A phenylalanine in a loop near the target's C-terminus stood out at this site, beside an isoleucine and a short run of strands bearing charged side chains. The target was a PAS domain-containing protein from unclassified Elusimicrobiota, possibly a single domain of it, and the binder was a nanobody. All structures and binding effects described here, however plausible, were computed rather than measured.

Target sequence: MIKNIQEYYRCILDNLTGGLVSVDLNGKVVYLNPMAGKILRLEADTCCTEMQYEKAFEAFPALKDVIRETIETGKCVRRAEISIMHANTPLVIGYSTMLVKNHEGTELGVTVIFQDISFVNKK

Starting nanobody: QVQLQESGGGLVQAGGSLRLSCAASGNTDDIAATGWYRQAPGKERELVAGITSQGIILYADSVKGRFTISRDNAKNTVYLQMNSLKPEDTAVYYCAVIAWNENPFDGYDEYWGQGTQVTVSS

Backbone model:
């Protein structure tokens, strides 16, 4: 039996095989799943929650721009692509954005779901 | 599901050229990226070149300036033009596809061709 439903929801998100980053409308990072950290090659202990996304992703200007544009315009995209240079290694990210809304339709934040579509990690 | 058909391999003299083709069928609208990989005997499979659905292209350093990847969307076919071939380019070349799956929170599906032999003689 699940004793804490919020813990169960977190486990679902932690087990996703795609990367997920969610930010509130004030720009605070609400959640970053383990796969997002792996794709972006963040240090294992990196915790971004409660940080402003501009600081959390200062090493990833293209991702910062995606988040900023989505917050500012409210326009979402699907299956879009960005290139990121990380430690002289090119990384191509396929991503989609979505608005997080409550049941009344009030916008609470934005979410980026993404995948590493760079071929360098395939064997 | 995506099915891949490779063609264009063969035997060629050093300095020569070949063009590989990878024709995709099935759920081709789900393709996020197509790549060419190669594997020489006793070596790990390595990326040669890749192209995304939006046209972002990557090359391995060892082939930059010699190989060109391109795509014909009307035919759902990705090409690898290989020029100035060297004996070191001898390998089985595989086409591979990364496809978006039905669950947007999931990773991706991978599909691989059967491979085509490229042999570059001295």
């Amino acid at each position: 039996m699940i004793k804490n439903i919020q813990e169960y929801y977190r486990c679902i998100l932690d087990n996703l095989t795609g990367g997920l980053v969610s930010v509130d409308l004030n720009g605070k990072v609400v959640y970053l799943n383990p796969m997002a950290g792996k794709i972006l090659r963040l240090e294992a202990d990196t915790c971004c929650t409660e940080m402003q996304y501009e600081k959390a992703f200062e090493a990833f200007p293209a991702l910062k721009d995606v988040i900023r544009e989505t917050i500012e315009t409210g326009k979402c995209v699907r299956r879009a692509e960005i290139s990121i240079m990380h430690a002289n290694t090119p990384l191509v990210i396929g991503y989609s954005t979505m608005l997080v809304k409550n049941h009344e339709g009030t916008e609470l934040g934005v979410t980026v779901i993404f995948q590493d579509i760079s071929f360098v990690n395939k064997k | 599901q995506v099915q891949l058909q490779e063609s264009g391999g063969g035997l060629v003299q050093a300095g020569g050229s070949l063009r590989l083709s990878c024709a995709a069928s099935g759920n081709t609208d789900d393709i996020a990226a197509t790549g060419w990989y190669r594997q020489a005997p006793g070596k790990e499979r390595e990326l040669v070149a890749g192209i995304t659905s939006q046209g972002i292209i990557l090359y391995a350093d060892s082939v930059k300036g010699r190989f060109t990847i391109s795509r014909d969307n009307a035919k759902n076919t990705v090409y690898l033009q290989m020029n100035s071939l060297k004996p070191e380019d001898t390998a089985v070349y595989y086409c591979a596809v990364i496809a978006w799956n039905e669950n947007p929170f999931d990773g991706y599906d991978e599909y691989w061709g059967q491979g085509t032999q490229v042999t570059v003689s001295s």

Numbering runs sequentially along each chain, not by an antibody scheme. That phenylalanine was target F119, and every change was in the binder.

## Candidate 1

I98V, N103F and D106E all altered CDR3. I98 had rested on target I117 and F119, N103 had no stable partner, and D106 had hydrogen-bonded to target T17. The candidate ranked higher and became the best design so far. V98 kept both hydrophobic contacts, and binder A32 and A33 reached I117, but F103 found no steady partner and E106 only grazed T17. The contacts did not clearly explain the gain.

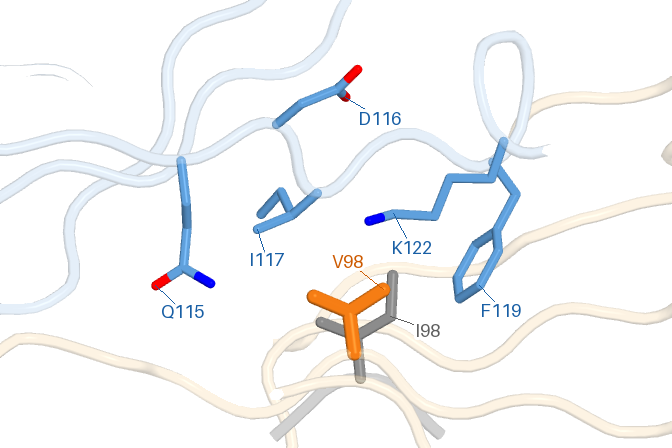
I98V near target I117 and F119, with the old side chain gray, the new one orange and target residues blue. Each close-up shows one of several predicted models, with close polar atoms joined by dashes; the description keeps to bonds found in a majority of the models.

## Candidate 2

G35D, T52Y and V98P replaced a glycine grazing target F119, a threonine contacting target E81, V92 and I117, and a valine on I117 and F119. Together they were predicted to diminish binding sharply and were dropped. No reliable complex emerged. A charge beside F119, a bulky ring or a proline's backbone constraint could each have been responsible.

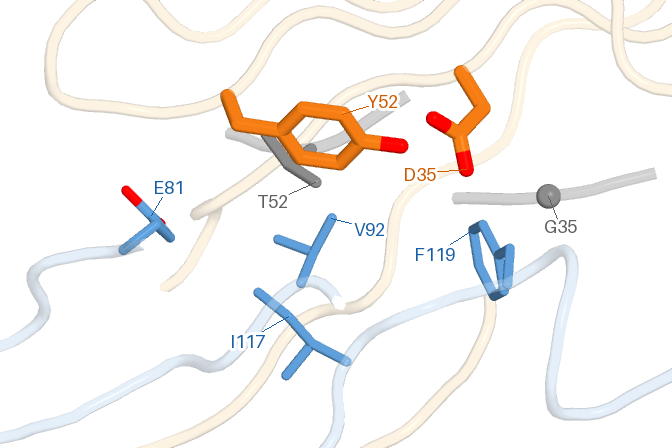
T52Y and G35D near target E81, V92, I117 and F119.

## Candidate 3

A33V and T34I enlarged CDR1 residues, the first lying on target I117 and F119 and the second skimming F119. G107E replaced a glycine brushing target T17. This candidate was far less likely to bind, by the model, and was set aside. It could not be placed with confidence, perhaps because branching at 33 or a side chain at 107 distorted a loop.

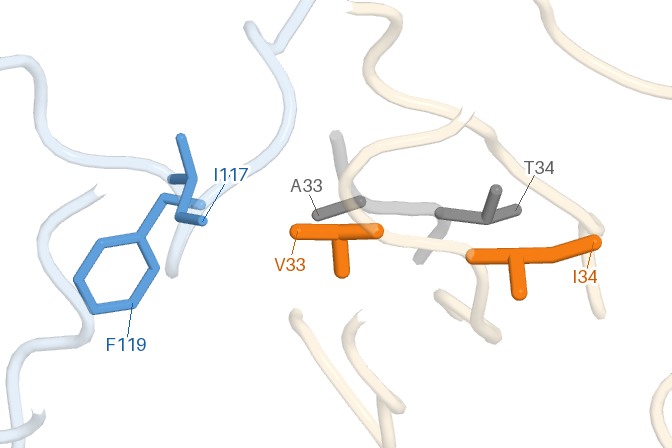
A33V and T34I beside target I117 and F119.

## Candidate 4

Q54N, V97L and V98G came next. Q54 had held target E81 through packing and a backbone hydrogen bond, V97 had grazed target F119, and V98 had touched I117 and F119. The ranking was about level, so the changes were not kept. N54 preserved the E81 contacts, while L97 and G98 made no lasting ones. Binder W100 reached target Q115 and I117, possibly compensating for the missing valine.

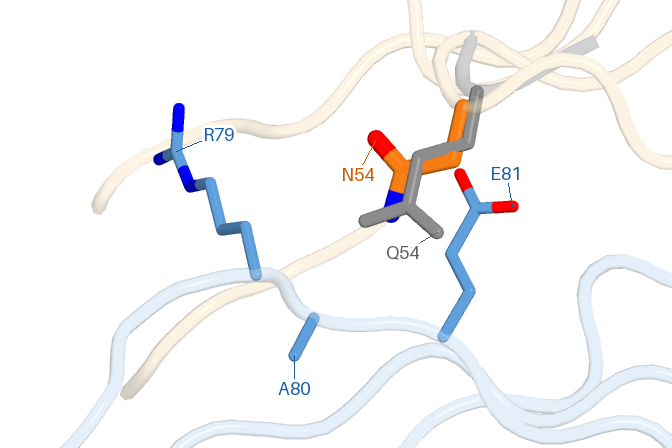
Q54N beside target R79, A80 and E81.

## Candidate 5

A32G removed a methyl group from against target I117, G50S altered a residue with no steady partner, and Q54R replaced the glutamine on target E81. The set was expected to hurt binding badly and was discarded. The model found no convincing arrangement. Arginine might complement E81, but nearby target R79 could repel it, and the other changes were also suspects.

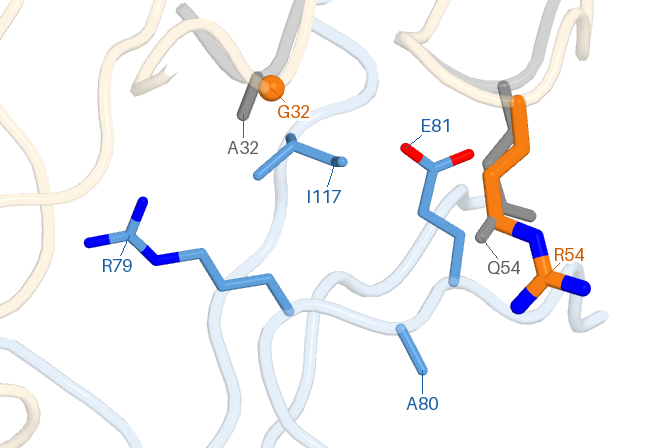
Q54R and A32G near target R79, A80, E81 and I117.

## Candidate 6

A33R, V98L and Y108L changed two residues lying on target I117 and F119, plus a tyrosine that by then had no stable contact. They were predicted to boost binding, and this became the best design so far. R33 hydrogen-bonded to the backbone of target I117 and S118 while lying against F119. L108 settled on target Q115 and I117, though L98 only brushed I117. Arginine's greasy stem and polar tip plausibly suited an exposed loop offering both a ring and backbone carbonyls, but no change was tested alone.

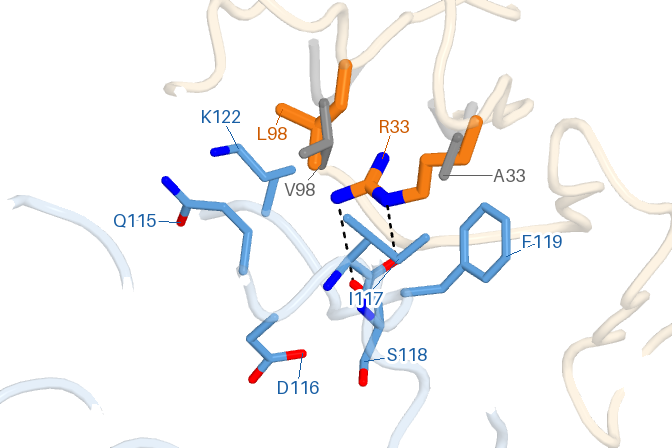
A33R and V98L near target I117, S118 and F119.

## Candidate 7

D30Y and E110W replaced acids that had formed salt bridges with target R79 and K122, respectively, and L108K replaced the leucine on target Q115 and I117. The candidate ranked far lower and was dropped. Its binding mode was unresolved. Removing acids and adding a lysine probably clashed with the site's positive charges.

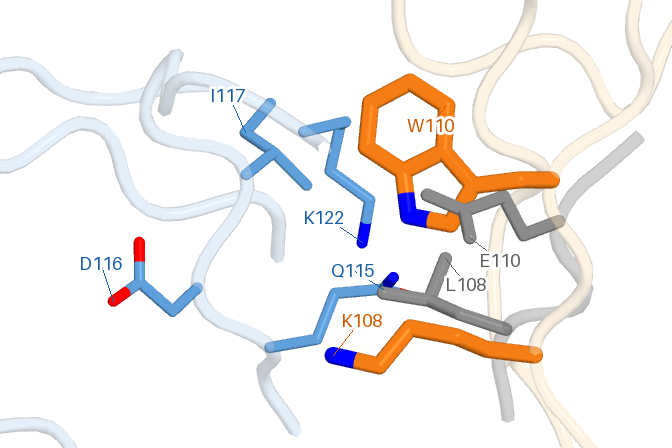
L108K and E110W near target Q115, I117 and K122.

## Candidate 8

R33A and L108Y restored starting residues, alongside L58I in CDR2. R33 had gripped the target's I117–F119 stretch, L108 had covered target Q115 and I117, and L58 had touched F119. Predicted binding was greatly diminished, and the changes were not kept. A33 still met F119 but lacked the hydrogen bonds, Y108 touched only Q115, and I58 shifted to target V92 and S118. A looser hold on the target loop was the likely cause.

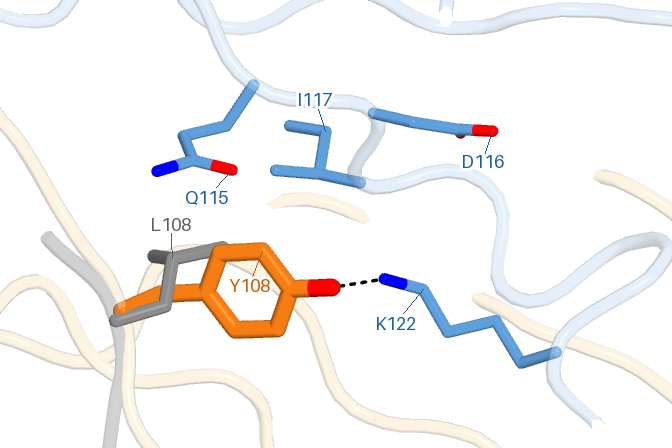
L108Y beside target Q115 and I117.

## Candidate 9

I56L, L98Y and E106D were combined. I56 had rested on target V92, and L98 had skimmed target I117. E106, in this design's model, had formed salt bridges with target R78 and R79 and contacted I113 and Q115. The candidate was much less likely to bind, by the model, and was set aside. No dependable complex was found. Tyrosine may have crowded I117, or aspartate may have fallen short of the arginines, although the starting design had accommodated D106.

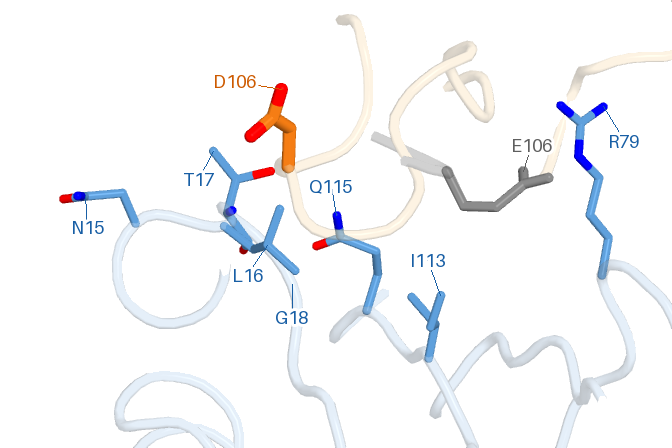
E106D near target T17, R79, I113 and Q115, with the variant laid onto the earlier design's pose.

## Candidate 10

R33A and L108Y again replaced residues holding the target's Q115–F119 stretch, now with A99S at a position lacking steady contact. The candidate ranked far lower and was discarded. As in candidate 8, the hydrogen bonds from 33 and the contact between 108 and target I117 disappeared, while S99 touched nothing consistently. The repeat implicated the shared pair of changes without separating them.

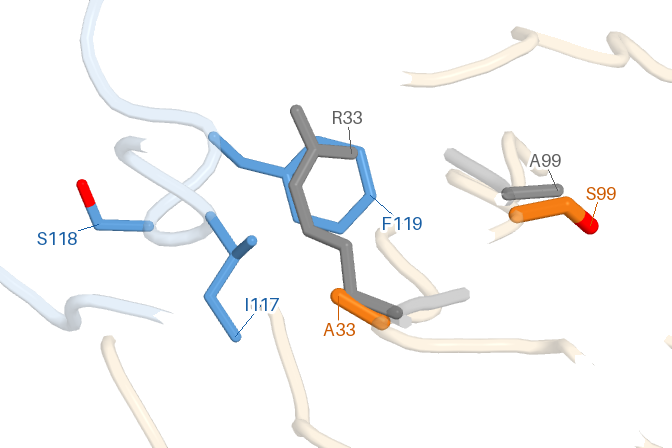
R33A and A99S near target I117, S118 and F119.

## Candidate 11

G50I, S53T and L58G reworked CDR2. G50 had grazed target F119, L58 had leaned on it, and the backbone of S53 had hydrogen-bonded to target E81. The changes were expected to hurt and were dropped. I50 reached F119 and T53 kept the E81 bond, but G58 lost contact, and binder R33 and T52 both left F119. The new isoleucine apparently could not replace the packing that was lost.

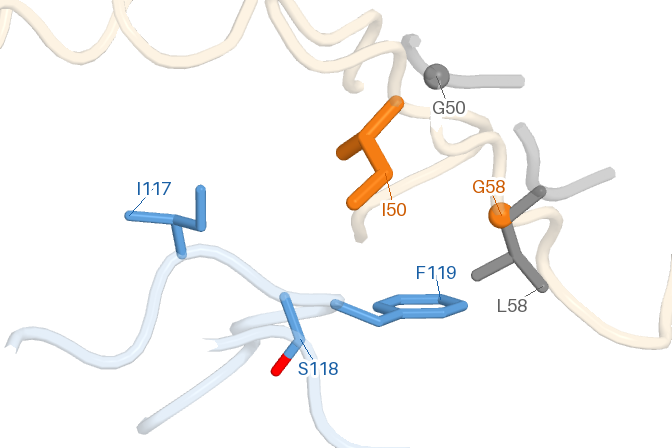
G50I and L58G near target I117, S118 and F119.

## Candidate 12

G35R and G107R replaced glycines lightly touching target F119 and Q115, respectively, while E102S removed a salt bridge to target R78. They were predicted to diminish binding severely and were not kept. The model could not settle on a complex. As in candidates 2 and 3, a charged side chain at 35 or 107 may have lacked room.

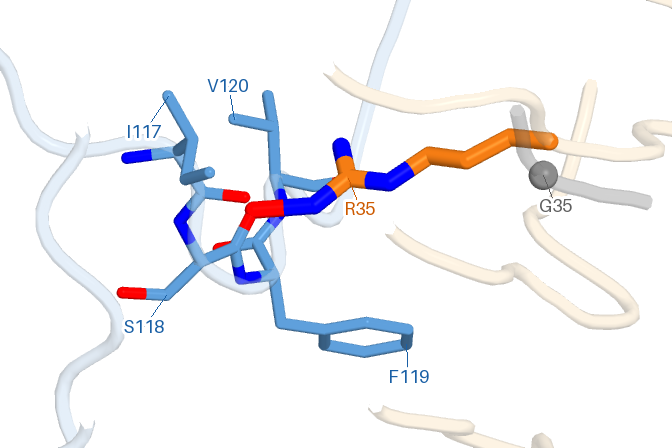
G35R near target I117, F119 and V120.

## Candidate 13

R33N, I56L and L108I altered the residues on the target's I117–F119 stretch, on its V92, and on its Q115 and I117, respectively. Predicted binding was essentially unchanged, and the best design so far stood. N33 retained F119 and the hydrogen bond to I117's backbone, while L56 and I108 kept their predecessors' partners. This suggested that a hydrogen-bond donor at 33 could serve without a positive charge.

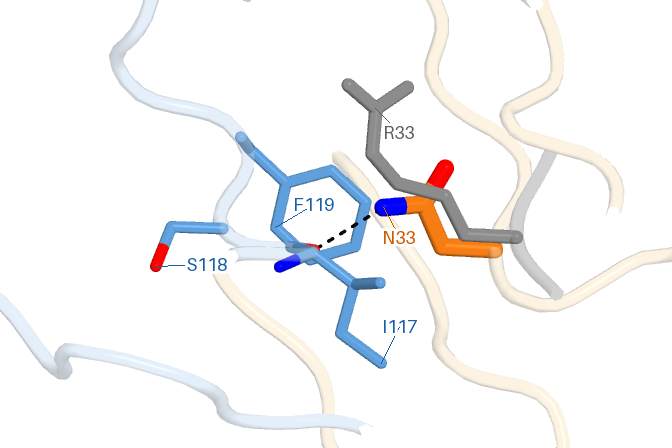
R33N beside target I117, S118 and F119.

## Candidate 14

L58I, A99S and N101G changed a leucine on target F119, an alanine without a stable partner, and an asparagine brushing target R79. The candidate was more likely to bind, by the model, and became the best design so far. The new residues behaved much like the old, but binder R33 gained packing on target S118, T52 on E81 and W100 on I117. Binder E102 and E106 lost their salt bridges to target R78. Glycine may have let CDR3 settle differently, though its effect was not isolated.

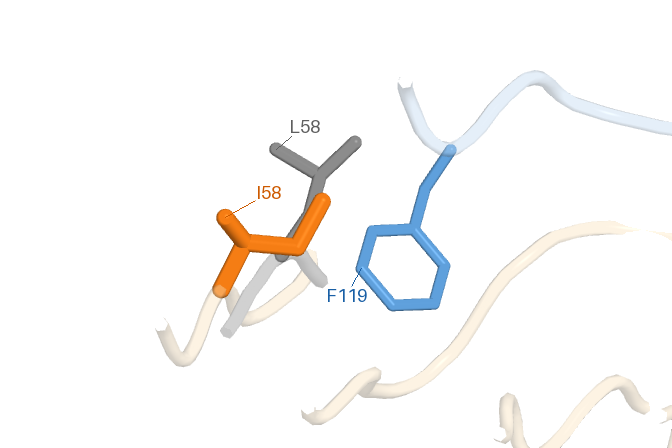
L58I beside target F119.

## Candidate 15

F103Y, E106A and E110R followed. F103 by now lay on target G18, I113, F114 and Q115, the backbone of E106 bonded to target T17, and E110 paired with target K122. The candidate ranked far lower and was dropped. Y103 gained a hydrogen bond to F114's backbone but left I113, and A106 kept the T17 bond. R110 lost K122, as did binder Y37, making charge reversal a likely contributor.

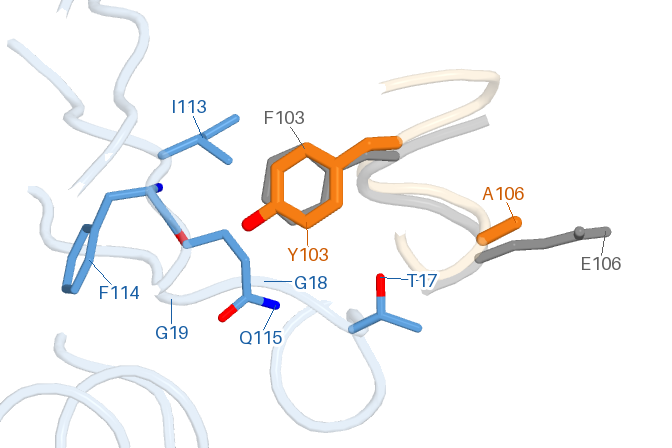
F103Y and E106A near target T17, G18, I113, F114 and Q115.

## Candidate 16

Q54G, G101Q and F103S replaced the glutamine on target A80 and E81, the glycine near target R79, and the ring on target G18 and I113–Q115. They were expected to hurt binding and were not kept. G54 retained only a backbone bond to E81, and S103 made no steady contact. Q101's new backbone bond to R79 apparently did not offset the lost packing.

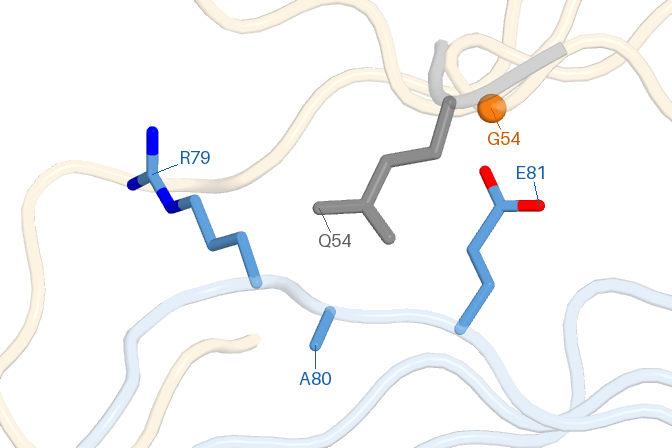
Q54G beside target R79, A80 and E81.

## What the predictions favor

Candidate 14 was the best overall, ranking far above the start with a confidently modelled interface. It carried A33R, L58I, I98L, A99S, N101G, N103F, D106E and Y108L.

Final nanobody: QVQLQESGGGLVQAGGSLRLSCAASGNTDDIARTGWYRQAPGKERELVAGITSQGIIIYADSVKGRFTISRDNAKNTVYLQMNSLKPEDTAVYYCAVLSWGEFPFEGLDEYWGQGTQVTVSS

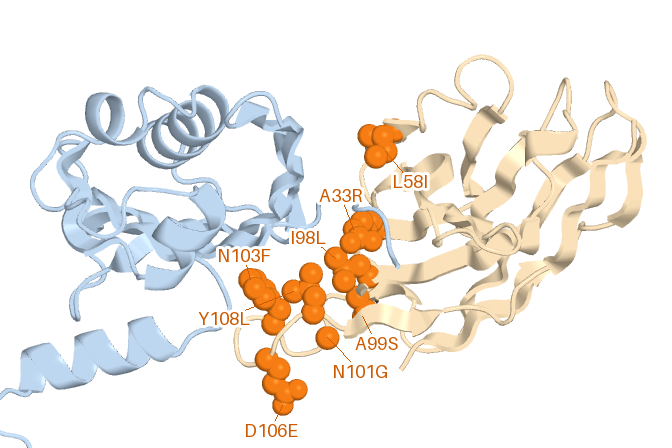
The whole final complex, with the target pale blue, the binder pale orange and side chains differing from the start as orange spheres.

The predictions favored surrounding target F119 with binder L47, T52 and an aliphatic residue at 58, plus arginine or asparagine at 33 to bond to the neighboring target backbone. They favored leucine or isoleucine at 108 near target Q115, W100 against target R79, G94 and I117, and F103 over target G18 and I113–Q115. Binder residues 52–54 held target E81 through side-chain and backbone hydrogen bonds, and acids at 30 and 110 complemented target R79 and K122.

The predictions disfavored combining A33 with Y108 in the later designs, replacing those acids, putting charges at G35 or G107, and stripping the side chains from 58 or 103. Because changes always came in groups, each of these preferences remained an inference.